User: The target is the nucleotide modification associated domain-containing protein from Actinomycetes: MNTEMLAEMTRPTTEKALKKATRFQGNMMPVGEWIIATRWAWNFEREAMGYQAFCYRYTTAERGETASIRLAISSTEDHEDFTSQAEAGAWAMGMILAD

The starting antibody Fv, with heavy (HC) and light (LC) chains each numbered sequentially, is: VH: QVQLVQSGAEVKKPGASVKVSCKASGYTYTRYFMNWVRQAPRQGLEWMGMILFGTGKARYAQKFKDRVTMTRDTSTSTVYMELSSLRSEDTAVYYCARALSYDSPEILAYWGQGTLVTVSS VL: DIVMTQTPLSLSVTPGQPASISCRSSESALNRDGNNNLYWYLHKPGQPPQLLIYLASNRASGVPDRFSGSGSGTDFTLKISRVEAEDVGVYYCMQYKNGTFTFGGGTKVEIK

Folding the sequences together gives this model.
Amino acid sequence: MNTEMLAEMTRPTTEKALKKATRFQGNMMPVGEWIIATRWAWNFEREAMGYQAFCYRYTTAERGETASIRLAISSTEDHEDFTSQAEAGAWAMGMILAD
Amino acid sequence: QVQLVQSGAEVKKPGASVKVSCKASGYTYTRYFMNWVRQAPRQGLEWMGMILFGTGKARYAQKFKDRVTMTRDTSTSTVYMELSSLRSEDTAVYYCARALSYDSPEILAYWGQGTLVTVSS
Amino acid sequence: DIVMTQTPLSLSVTPGQPASISCRSSESALNRDGNNNLYWYLHKPGQPPQLLIYLASNRASGVPDRFSGSGSGTDFTLKISRVEAEDVGVYYCMQYKNGTFTFGGGTKVEIK
């Protein structure tokens, strides 16, 4: 897949995916088929505020279909919250690279 | 897609309990928050609490924490809200509302049809 | 305890005219990450509530662009640029803070 084809396929899909993920506003970074987001939010399991990281997976819709996005990885499952947004982002990057 | 179907209307006497069910369909994952929100005739919307379906852990609004219990049944994809020691001011339409996704517990995106609970002496 | 105060309590609006609803919170909705955790819901007759605006100013999917939200901190506004018959219902602001939801008292919007 050449760079022009990839840019054409991902640009409108990326915008839709970002809109679905913008509930976190601020630090979001698209990485291939992933979107990494970080936020300062209430952690239900820990019952406290903390920096959290989320990895969304999206697929480019075929002709005539809308793009889809889903939450695939969340730091709030089995990890302590992070003390900074940078730590949260680095963790998320490590998770998608290991996938 | 996502559908939330609640149990039918109930009439109760003061002091009784009511248990309202909310059956979810249209998805297979279990990591989601289900909320309960009620609307009384002269009151606005009131959040009662939420439950994380996957674990059954619940968090209750302070006003209701001594009278409300939220549970779920994983085999039927059903969440329950039980309110005890009913009073006339508990007459309301009770809604289940699922958060948009696990990462967005604050976005109440999908709602059940509502269940009228009438408490009268 | 967070107190959310909406004004007015009710509006009677001629079709096609604008409407404005205010919401004031006793505690700031502005979060450390720069977002205002303030939401607007519409409860139409015979339907469950529906989300209109999330994070103070963002329209939810399918919501017409005649709806707009603004404000920050403790003071927020929902505007309807041209009220239509389908907009009848009770409008609620809601603040999410520390894992809890607090709704305003509601503003009933009717057509004259």
């Amino acid at each position: 897949m050449n760079t022009e084809m990839l840019a054409e396929m991902t640009r409108p899909t990326t915008e839709k995916a970002l809109k679905k993920a913008t509930r976190f506003q601020g630090n979001m970074m698209p990485v291939g088929e992933w979107i990494i987001a970080t936020r300062w939010a209430w952690n239900f399991e820990r019952e406290a505020m903390g920096y959290q990281a989320f990895c969304y997976r999206y697929t480019t819709a075929e002709r005539g279909e809308t793009a889809s996005i889903r939450l695939a990885i969340s730091s709030t499952e089995d990890h302590e919250d992070f003390t900074s947004q940078a730590e949260a982002g680095a963790w998320a990057m490590g998770m998608i690279l290991a996938d | 897609q996502v559908q939330l179907v609640q149990s039918g209307a109930e009439v109760k006497k003061p002091g009784a309990s009511v248990k309202v069910s909310c059956k979810a369909s249209g998805y297979t994952y279990t990591r989601y928050f289900m909320n309960w929100v009620r609307q009384a005739p002269r009151q606005g919307l009131e959040w009662m609490g939420m439950i994380l379906f996957g674990t059954g852990k619940a968090r209750y609004a302070q006003k209701f924490k001594d009278r409300v219990t939220m549970t779920r049944d994983t085999s039927t994809s059903t969440v329950y809200m039980e309110l005890s020691s009913l009073r006339s001011e508990d007459t309301a339409v009770y809604y289940c509302a699922r958060a948009l996704s696990y990462d967005s517990p604050e976005i109440l995106a999908y709602w059940g049809q509502g269940t009228l609970v009438t408490v009268s002496s | 305890d967070i107190v959310m105060t909406q004004t007015p309590l009710s509006l009677s609006v001629t079709p096609g005219q604008p409407a404005s609803i205010s919401c004031r919170s006793s505690e700031s909705a502005l979060n450390r990450d720069g977002n205002n955790n303030l939401y607007w819901y519409l409860h139409k007759p015979g339907q469950p509530p529906q989300l209109l605006i999330y994070l103070a100013s963002n329209r939810a999917s399918g919501v017409p662009d005649r709806f707009s939200g603004s404000g920050s901190g403790t003071d927020f506004t929902l505007k309807i640029s041209r009220v239509e018959a389908e907009d009848v219902g009770v409008y609620y602001c809601m603040q999410y803070k520390n894992g809890t939801f607090t709704f305003g008292g509601g503003t009933k919007v009717e057509i004259k």

All structures and outcomes here are computed predictions, with no binding measurements behind them.

What is the verdict on HC tyrosine 102 to asparagine?

Expert: Neutral, as predicted. In CDR-H3, the tyrosine rests against target Leu71 and hydrogen bonds to target Thr76. The smaller asparagine gives up both contacts and bonds to target Glu77 in a shifted pose, which may offset the loss. The starting design remains the parent sequence, on which the next mutation is made.

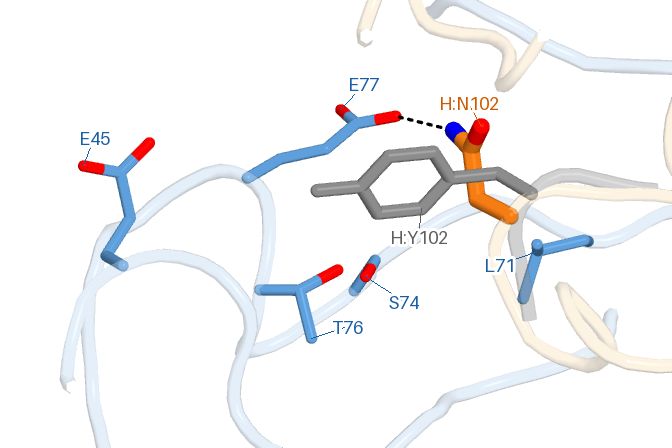
HC tyrosine 102 (gray) to asparagine (orange), with target residues including Leu71, Thr76 and Glu77 in blue. Throughout, dashed lines are the polar contacts of just the one model drawn; the discussion ignores those that don't recur across predictions.

User: How would you classify HC leucine 100 to glutamate: enhancing, neutral or detrimental?

Expert: Neutral for predicted affinity, so the leucine stays. This CDR-H3 residue lies against target Arg23. Glutamate offers a complementary charge, but it only grazes the arginine and forms no salt bridge. Placing opposite charges near each other does not ensure that they pair.

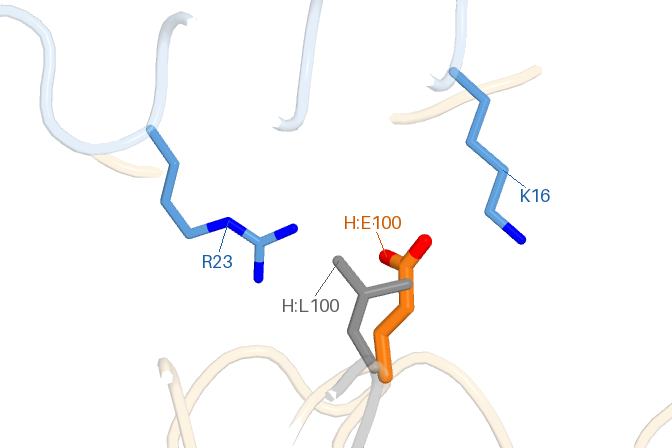
HC leucine 100 to glutamate, with target Lys16 and Arg23.

User: Does LC glycine 99 to serine weaken or strengthen binding?

Expert: It weakens predicted binding and is dropped. The CDR-L3 glycine hardly reaches target Trp42, whereas serine presses against it and hydrogen bonds to its backbone. LC Asn98 also gains contact with target Met49. However, the pose moves: HC Leu52 leaves target Phe44, and HC Lys57 loses its bond to the target Glu45 backbone and its salt bridge with target Glu47. Those losses probably outweigh the local gains.

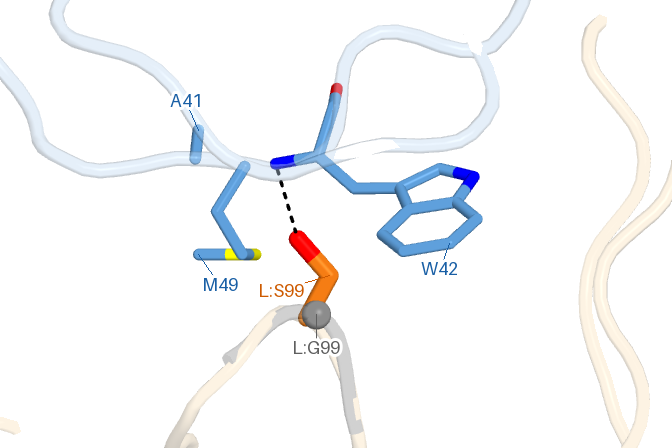
LC glycine 99 to serine, with the old binder laid onto the new pose beside target Ala41, Trp42 and Met49.

User: What's the likely effect of HC leucine 52 to tyrosine?

Expert: No real change is expected, and the parent sequence stands. Either side chain at this CDR-H2 position sits against target Phe44, so the ring appears to do the same nonpolar job as leucine. HC Lys57 adds a bond to the target Phe44 backbone and HC Tyr102 meets target Glu77, without a clear benefit.

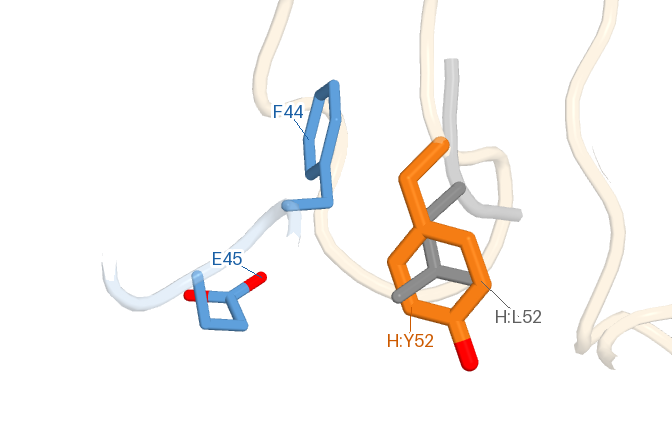
HC leucine 52 to tyrosine, with target Phe44 and Glu45.

User: Verdict on LC asparagine 98 to proline?

Expert: Strongly detrimental in the prediction, so the asparagine stays. It lies against target Trp42 from CDR-L3. The variant has no reliable pose, so its contacts cannot be interpreted. Proline restricts the backbone and removes an amide hydrogen, which might distort the loop.

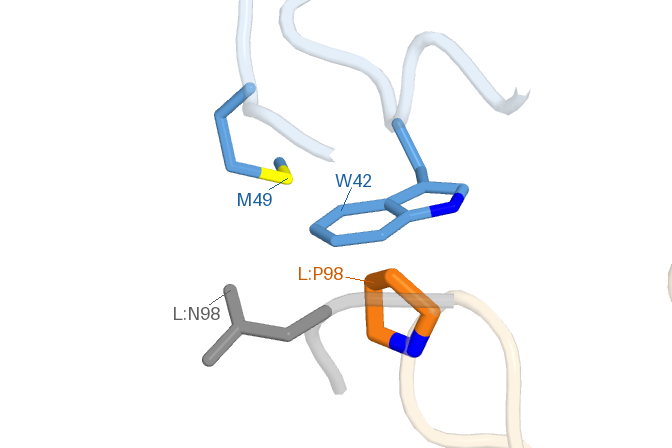
LC asparagine 98 to proline, with target Trp42 and Met49.

User: Is LC asparagine 35 to methionine enhancing, neutral or detrimental?

Expert: It is modelled as neutral and is not kept. The CDR-L1 asparagine touches target Gln25, while methionine finds no stable partner. As the pose adjusts, HC Lys57 settles against target Glu47, but HC Leu100, HC Tyr102 and LC Asn98 lose their respective contacts with target Arg23, Thr76 and Trp42. The contacts do not explain why this costs so little.

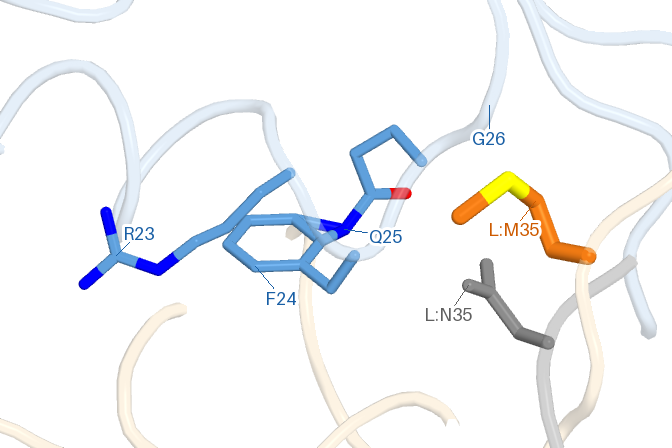
LC asparagine 35 to methionine, with target Arg23 through Gly26.

User: Does LC alanine 60 to glutamate weaken or strengthen binding?

Expert: It strengthens predicted binding, and this variant becomes the parent sequence. Alanine in CDR-L2 makes no lasting contact, but the longer, acidic glutamate lies against target Arg23 and forms a salt bridge with it, a plausible source of the gain.

The pose also shifts. HC Lys57 gains contacts with target Glu47 and the target Phe44 backbone, and HC Glu106 meets target Gln25. HC Tyr102 loses its bond to target Thr76, and HC Asp103 stops packing against target Tyr56 and Leu71.

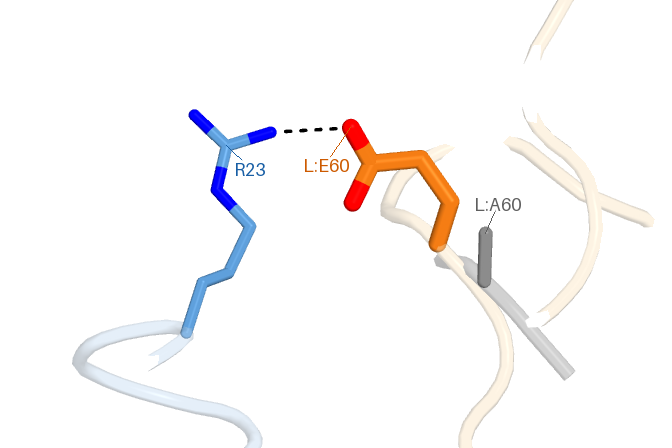
LC alanine 60 to glutamate, with target Arg23.

User: What's the likely effect of HC lysine 57 to arginine?

Expert: Likely no real change in computed binding, so the lysine remains. Both CDR-H2 residues touch target Phe44, bond to the backbone of target Phe44 and Glu45, and form a salt bridge with target Glu47. Arginine loses the packing against that glutamate, and HC Leu52 parts from target Glu45. Either long, positive side chain seems to serve.

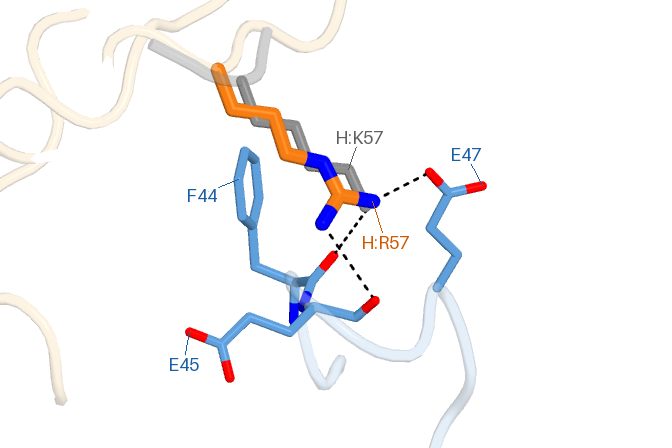
HC lysine 57 to arginine, with target Phe44, Glu45 and Glu47.

User: Verdict on LC tyrosine 96 to leucine?

Expert: Predicted to be detrimental, so it is dropped. The CDR-L3 tyrosine only brushes target Trp42, and leucine has no consistent target contact. So small a difference hardly explains the result. The ring may instead help support the antibody's own loops.

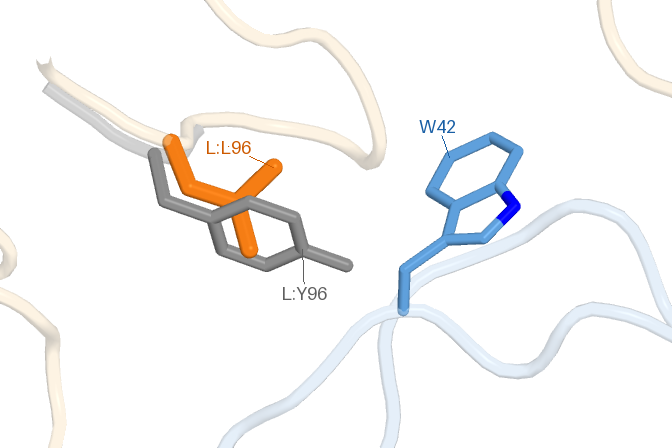
LC tyrosine 96 to leucine, with target Trp42.

User: How would you classify LC glutamate 60 to lysine?

Expert: Strongly detrimental to predicted affinity, so the glutamate stays. Reversing this CDR-L2 charge removes both the salt bridge and the packing with target Arg23, leaving lysine without a steady partner. In the altered pose, HC Leu100 also leaves that arginine, HC Lys57 loses its bond to the target Phe44 backbone, and HC Glu106 slips off target Gln25, though HC Asp103 regains target Leu71. With alanine and lysine both behind glutamate, the position appears to favor a negative charge.

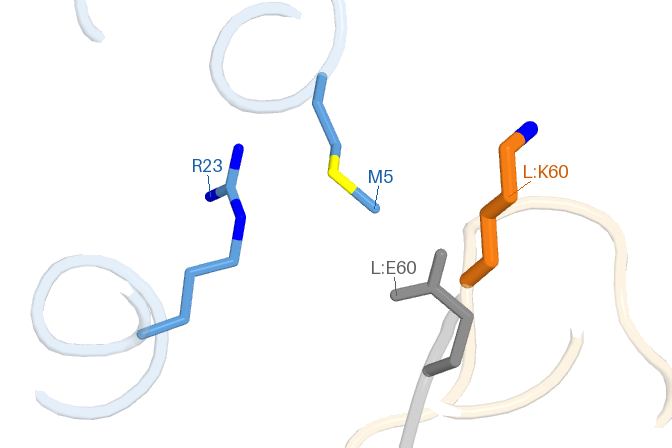
LC glutamate 60 to lysine, with target Met5 and Arg23.

User: Does HC arginine 31 to asparagine weaken or strengthen binding?

Expert: Neither; predicted binding is steady, and the arginine is retained. In the parent sequence, this CDR-H1 residue hydrogen bonds to target Thr76 and leans on target Glu77. Asparagine bonds to that glutamate instead, while HC Tyr102 picks up target Thr76 and HC Asp103 meets target Leu71. Some packing on target Glu45 and Gln25 is lost, and the exchanges seem to balance.

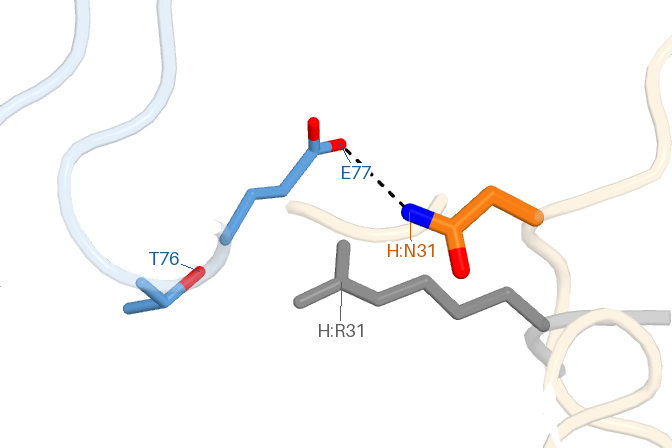
HC arginine 31 to asparagine, with target Thr76 and Glu77.

User: What's the likely effect of LC aspartate 33 to asparagine?

Expert: A gain in binding is predicted, and the mutation joins the parent sequence. The CDR-L1 aspartate rests on target Trp40, bonds to that residue's backbone, and uses its own backbone to bond to target Asn27. Asparagine keeps only the bond to target Trp40, but adds one to the target Gln25 backbone and fits against target Gln25 and Gly26. Its neutral amide can donate hydrogen bonds, which may suit nearby backbone carbonyls better than a carboxylate does.

Elsewhere, HC Arg31 forms a salt bridge with target Glu77, HC Tyr102 bonds to target Thr76, and HC Asp103 meets target Tyr56, while some HC packing on target Glu45 and Gln25 disappears.

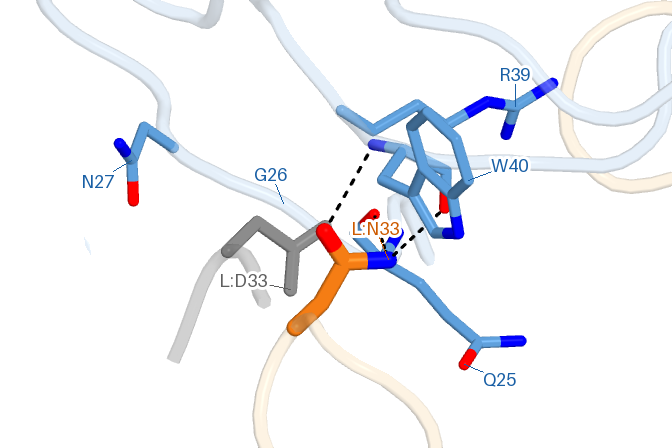
LC aspartate 33 to asparagine, with target Gln25, Gly26, Asn27, Arg39 and Trp40.

User: Verdict on HC leucine 52 to isoleucine?

Expert: Detrimental, as modelled, so the leucine stays. Isoleucine keeps the CDR-H2 contact with target Phe44 and adds target Glu45. HC Pro105 and LC Tyr96 also reach target Phe44, but HC Lys57 comes off it, and HC Tyr102 loses its bond to target Thr76. Since tyrosine is tolerated here in the starting design, the trouble may be isoleucine's branching next to the backbone rather than its size.

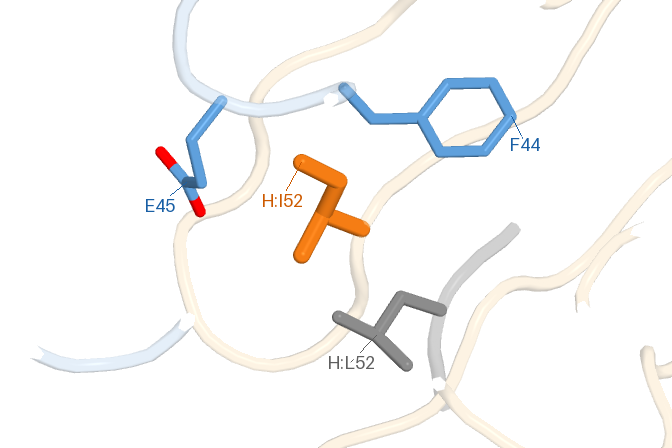
HC leucine 52 to isoleucine, with target Phe44 and Glu45.

User: Is HC serine 104 to valine enhancing, neutral or detrimental?

Expert: Enhancing, by the prediction, and this variant becomes the parent sequence. Serine in CDR-H3 hydrogen bonds to the target Thr22 backbone, whereas valine nestles against target Arg23. Arginine has a nonpolar stem below its charged tip, which may suit a small hydrophobic neighbor. HC Arg31 and HC Tyr102 also gain contacts with target Leu71 that could contribute, although LC Asn33 loses its bond to the target Gln25 backbone.

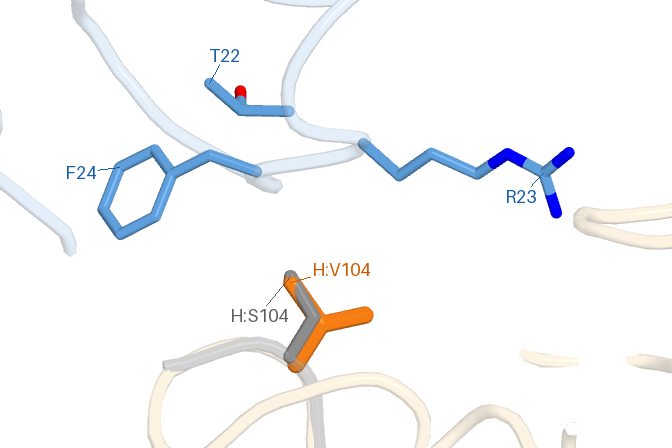
HC serine 104 to valine, with target Thr22, Arg23 and Phe24.

User: Does HC isoleucine 107 to aspartate weaken or strengthen binding?

Expert: It weakens computed binding and is set aside. The mutation trades CDR-H3 packing against target Arg23 for a salt bridge with it. That arginine already pairs with LC Glu60, so another acid may not repay the lost nonpolar contact and the cost of shedding water. At target Gln25, LC Asn33 regains its bond to the backbone while LC Asn35 loses its hydrogen bond.

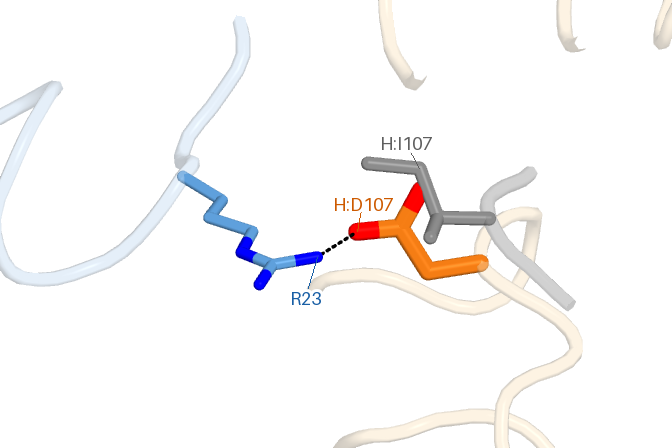
HC isoleucine 107 to aspartate, with target Arg23.

User: What's the likely effect of LC leucine 55 to phenylalanine?

Expert: No real change is predicted, so the parent sequence holds. The CDR-L2 leucine touches target Gln25, and the larger ring extends to target Arg23 as well. LC Asn33 also bonds to the target Gln25 backbone. There seems to be room for extra bulk, but little reward for it.

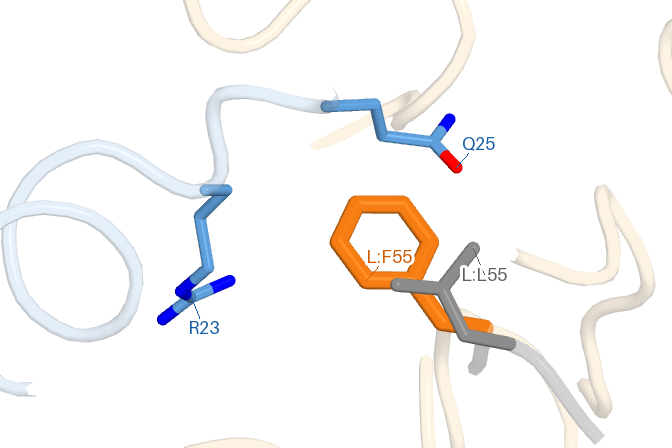
LC leucine 55 to phenylalanine, with target Arg23 and Gln25.

User: Verdict on LC asparagine 37 to aspartate?

Expert: Neutral in the prediction, and not carried forward. Both CDR-L1 residues hydrogen bond to target Gln25. They are similar in shape and each has an oxygen that can accept a bond from glutamine, which probably makes them interchangeable here.

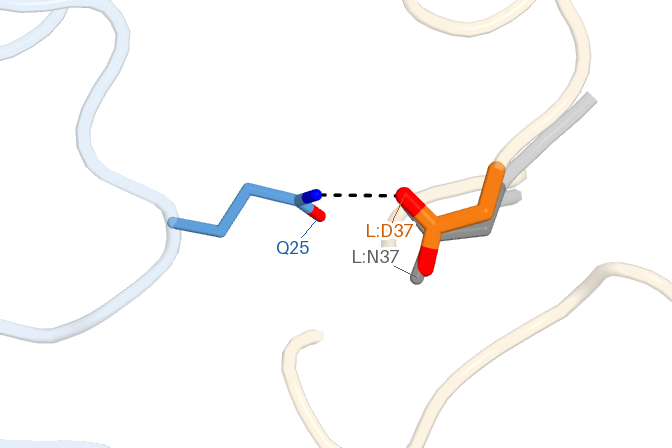
LC asparagine 37 to aspartate, with target Gln25.

User: How would you classify LC asparagine 35 to histidine?

Expert: Neutral for modelled affinity, so the asparagine remains. Histidine keeps the CDR-L1 packing against target Gln25 but moves its hydrogen bond from that residue to target Lys19, while LC Asn33 bonds to the target Gln25 backbone. Together with the methionine variant, this suggests a permissive position.

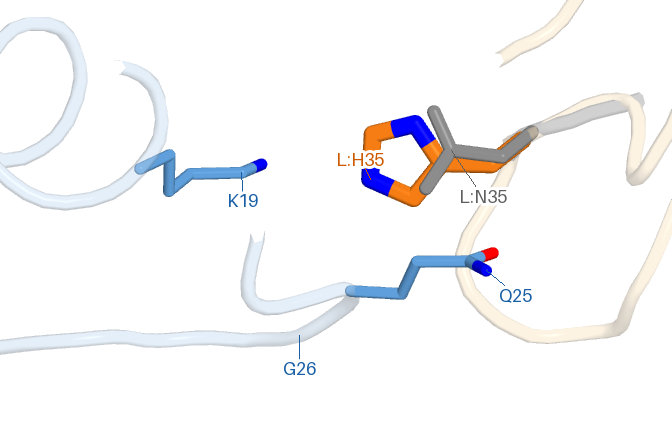
LC asparagine 35 to histidine, with target Lys19, Gln25 and Gly26.

User: Which variant ranks highest overall?

Expert: The one combining LC alanine 60 to glutamate, LC aspartate 33 to asparagine and HC serine 104 to valine. It ranks far above the start in the predictions, and its interface is modelled with confidence.

Its sequence is: VH: QVQLVQSGAEVKKPGASVKVSCKASGYTYTRYFMNWVRQAPRQGLEWMGMILFGTGKARYAQKFKDRVTMTRDTSTSTVYMELSSLRSEDTAVYYCARALSYDVPEILAYWGQGTLVTVSS VL: DIVMTQTPLSLSVTPGQPASISCRSSESALNRNGNNNLYWYLHKPGQPPQLLIYLASNRESGVPDRFSGSGSGTDFTLKISRVEAEDVGVYYCMQYKNGTFTFGGGTKVEIK

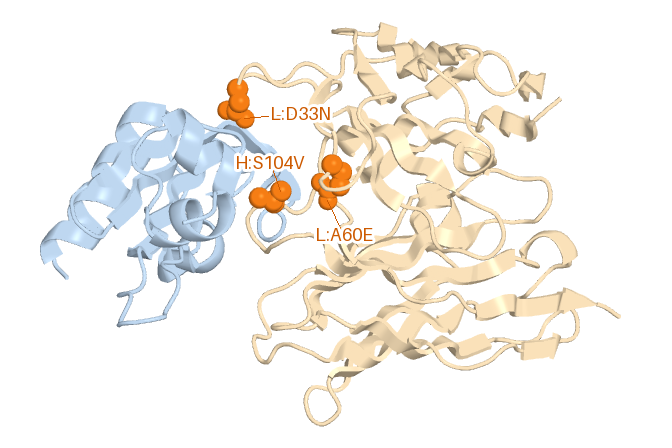
The whole final complex, with the target pale blue, the binder pale orange and the side chains that differ from the start as orange spheres.

User: What does this target want from a binder?

Expert: The predictions favor surrounding target Arg23 with an acid at LC 60 and nonpolar packing from HC Val104 and HC Ile107, alongside HC Leu100 and LC Tyr54. They favor a neutral amide at LC 33 beside the target Trp40 backbone, with a hydrogen bond partner for target Gln25 at LC 37.

Target Phe44 is held by HC Phe33, HC Met50, HC Arg59 and leucine or tyrosine at HC 52, while a long, positive side chain at HC 57 pairs with target Glu47. HC Arg31, HC Tyr102 and HC Asp103 cover the area around target Leu71, though the first two each tolerate asparagine.

The predictions disfavor lysine at LC 60, aspartate at HC 107 and isoleucine at HC 52. Near target Trp42, they favor keeping LC Tyr96 and LC Gly99, despite their sparse contacts, and avoiding proline at LC 98.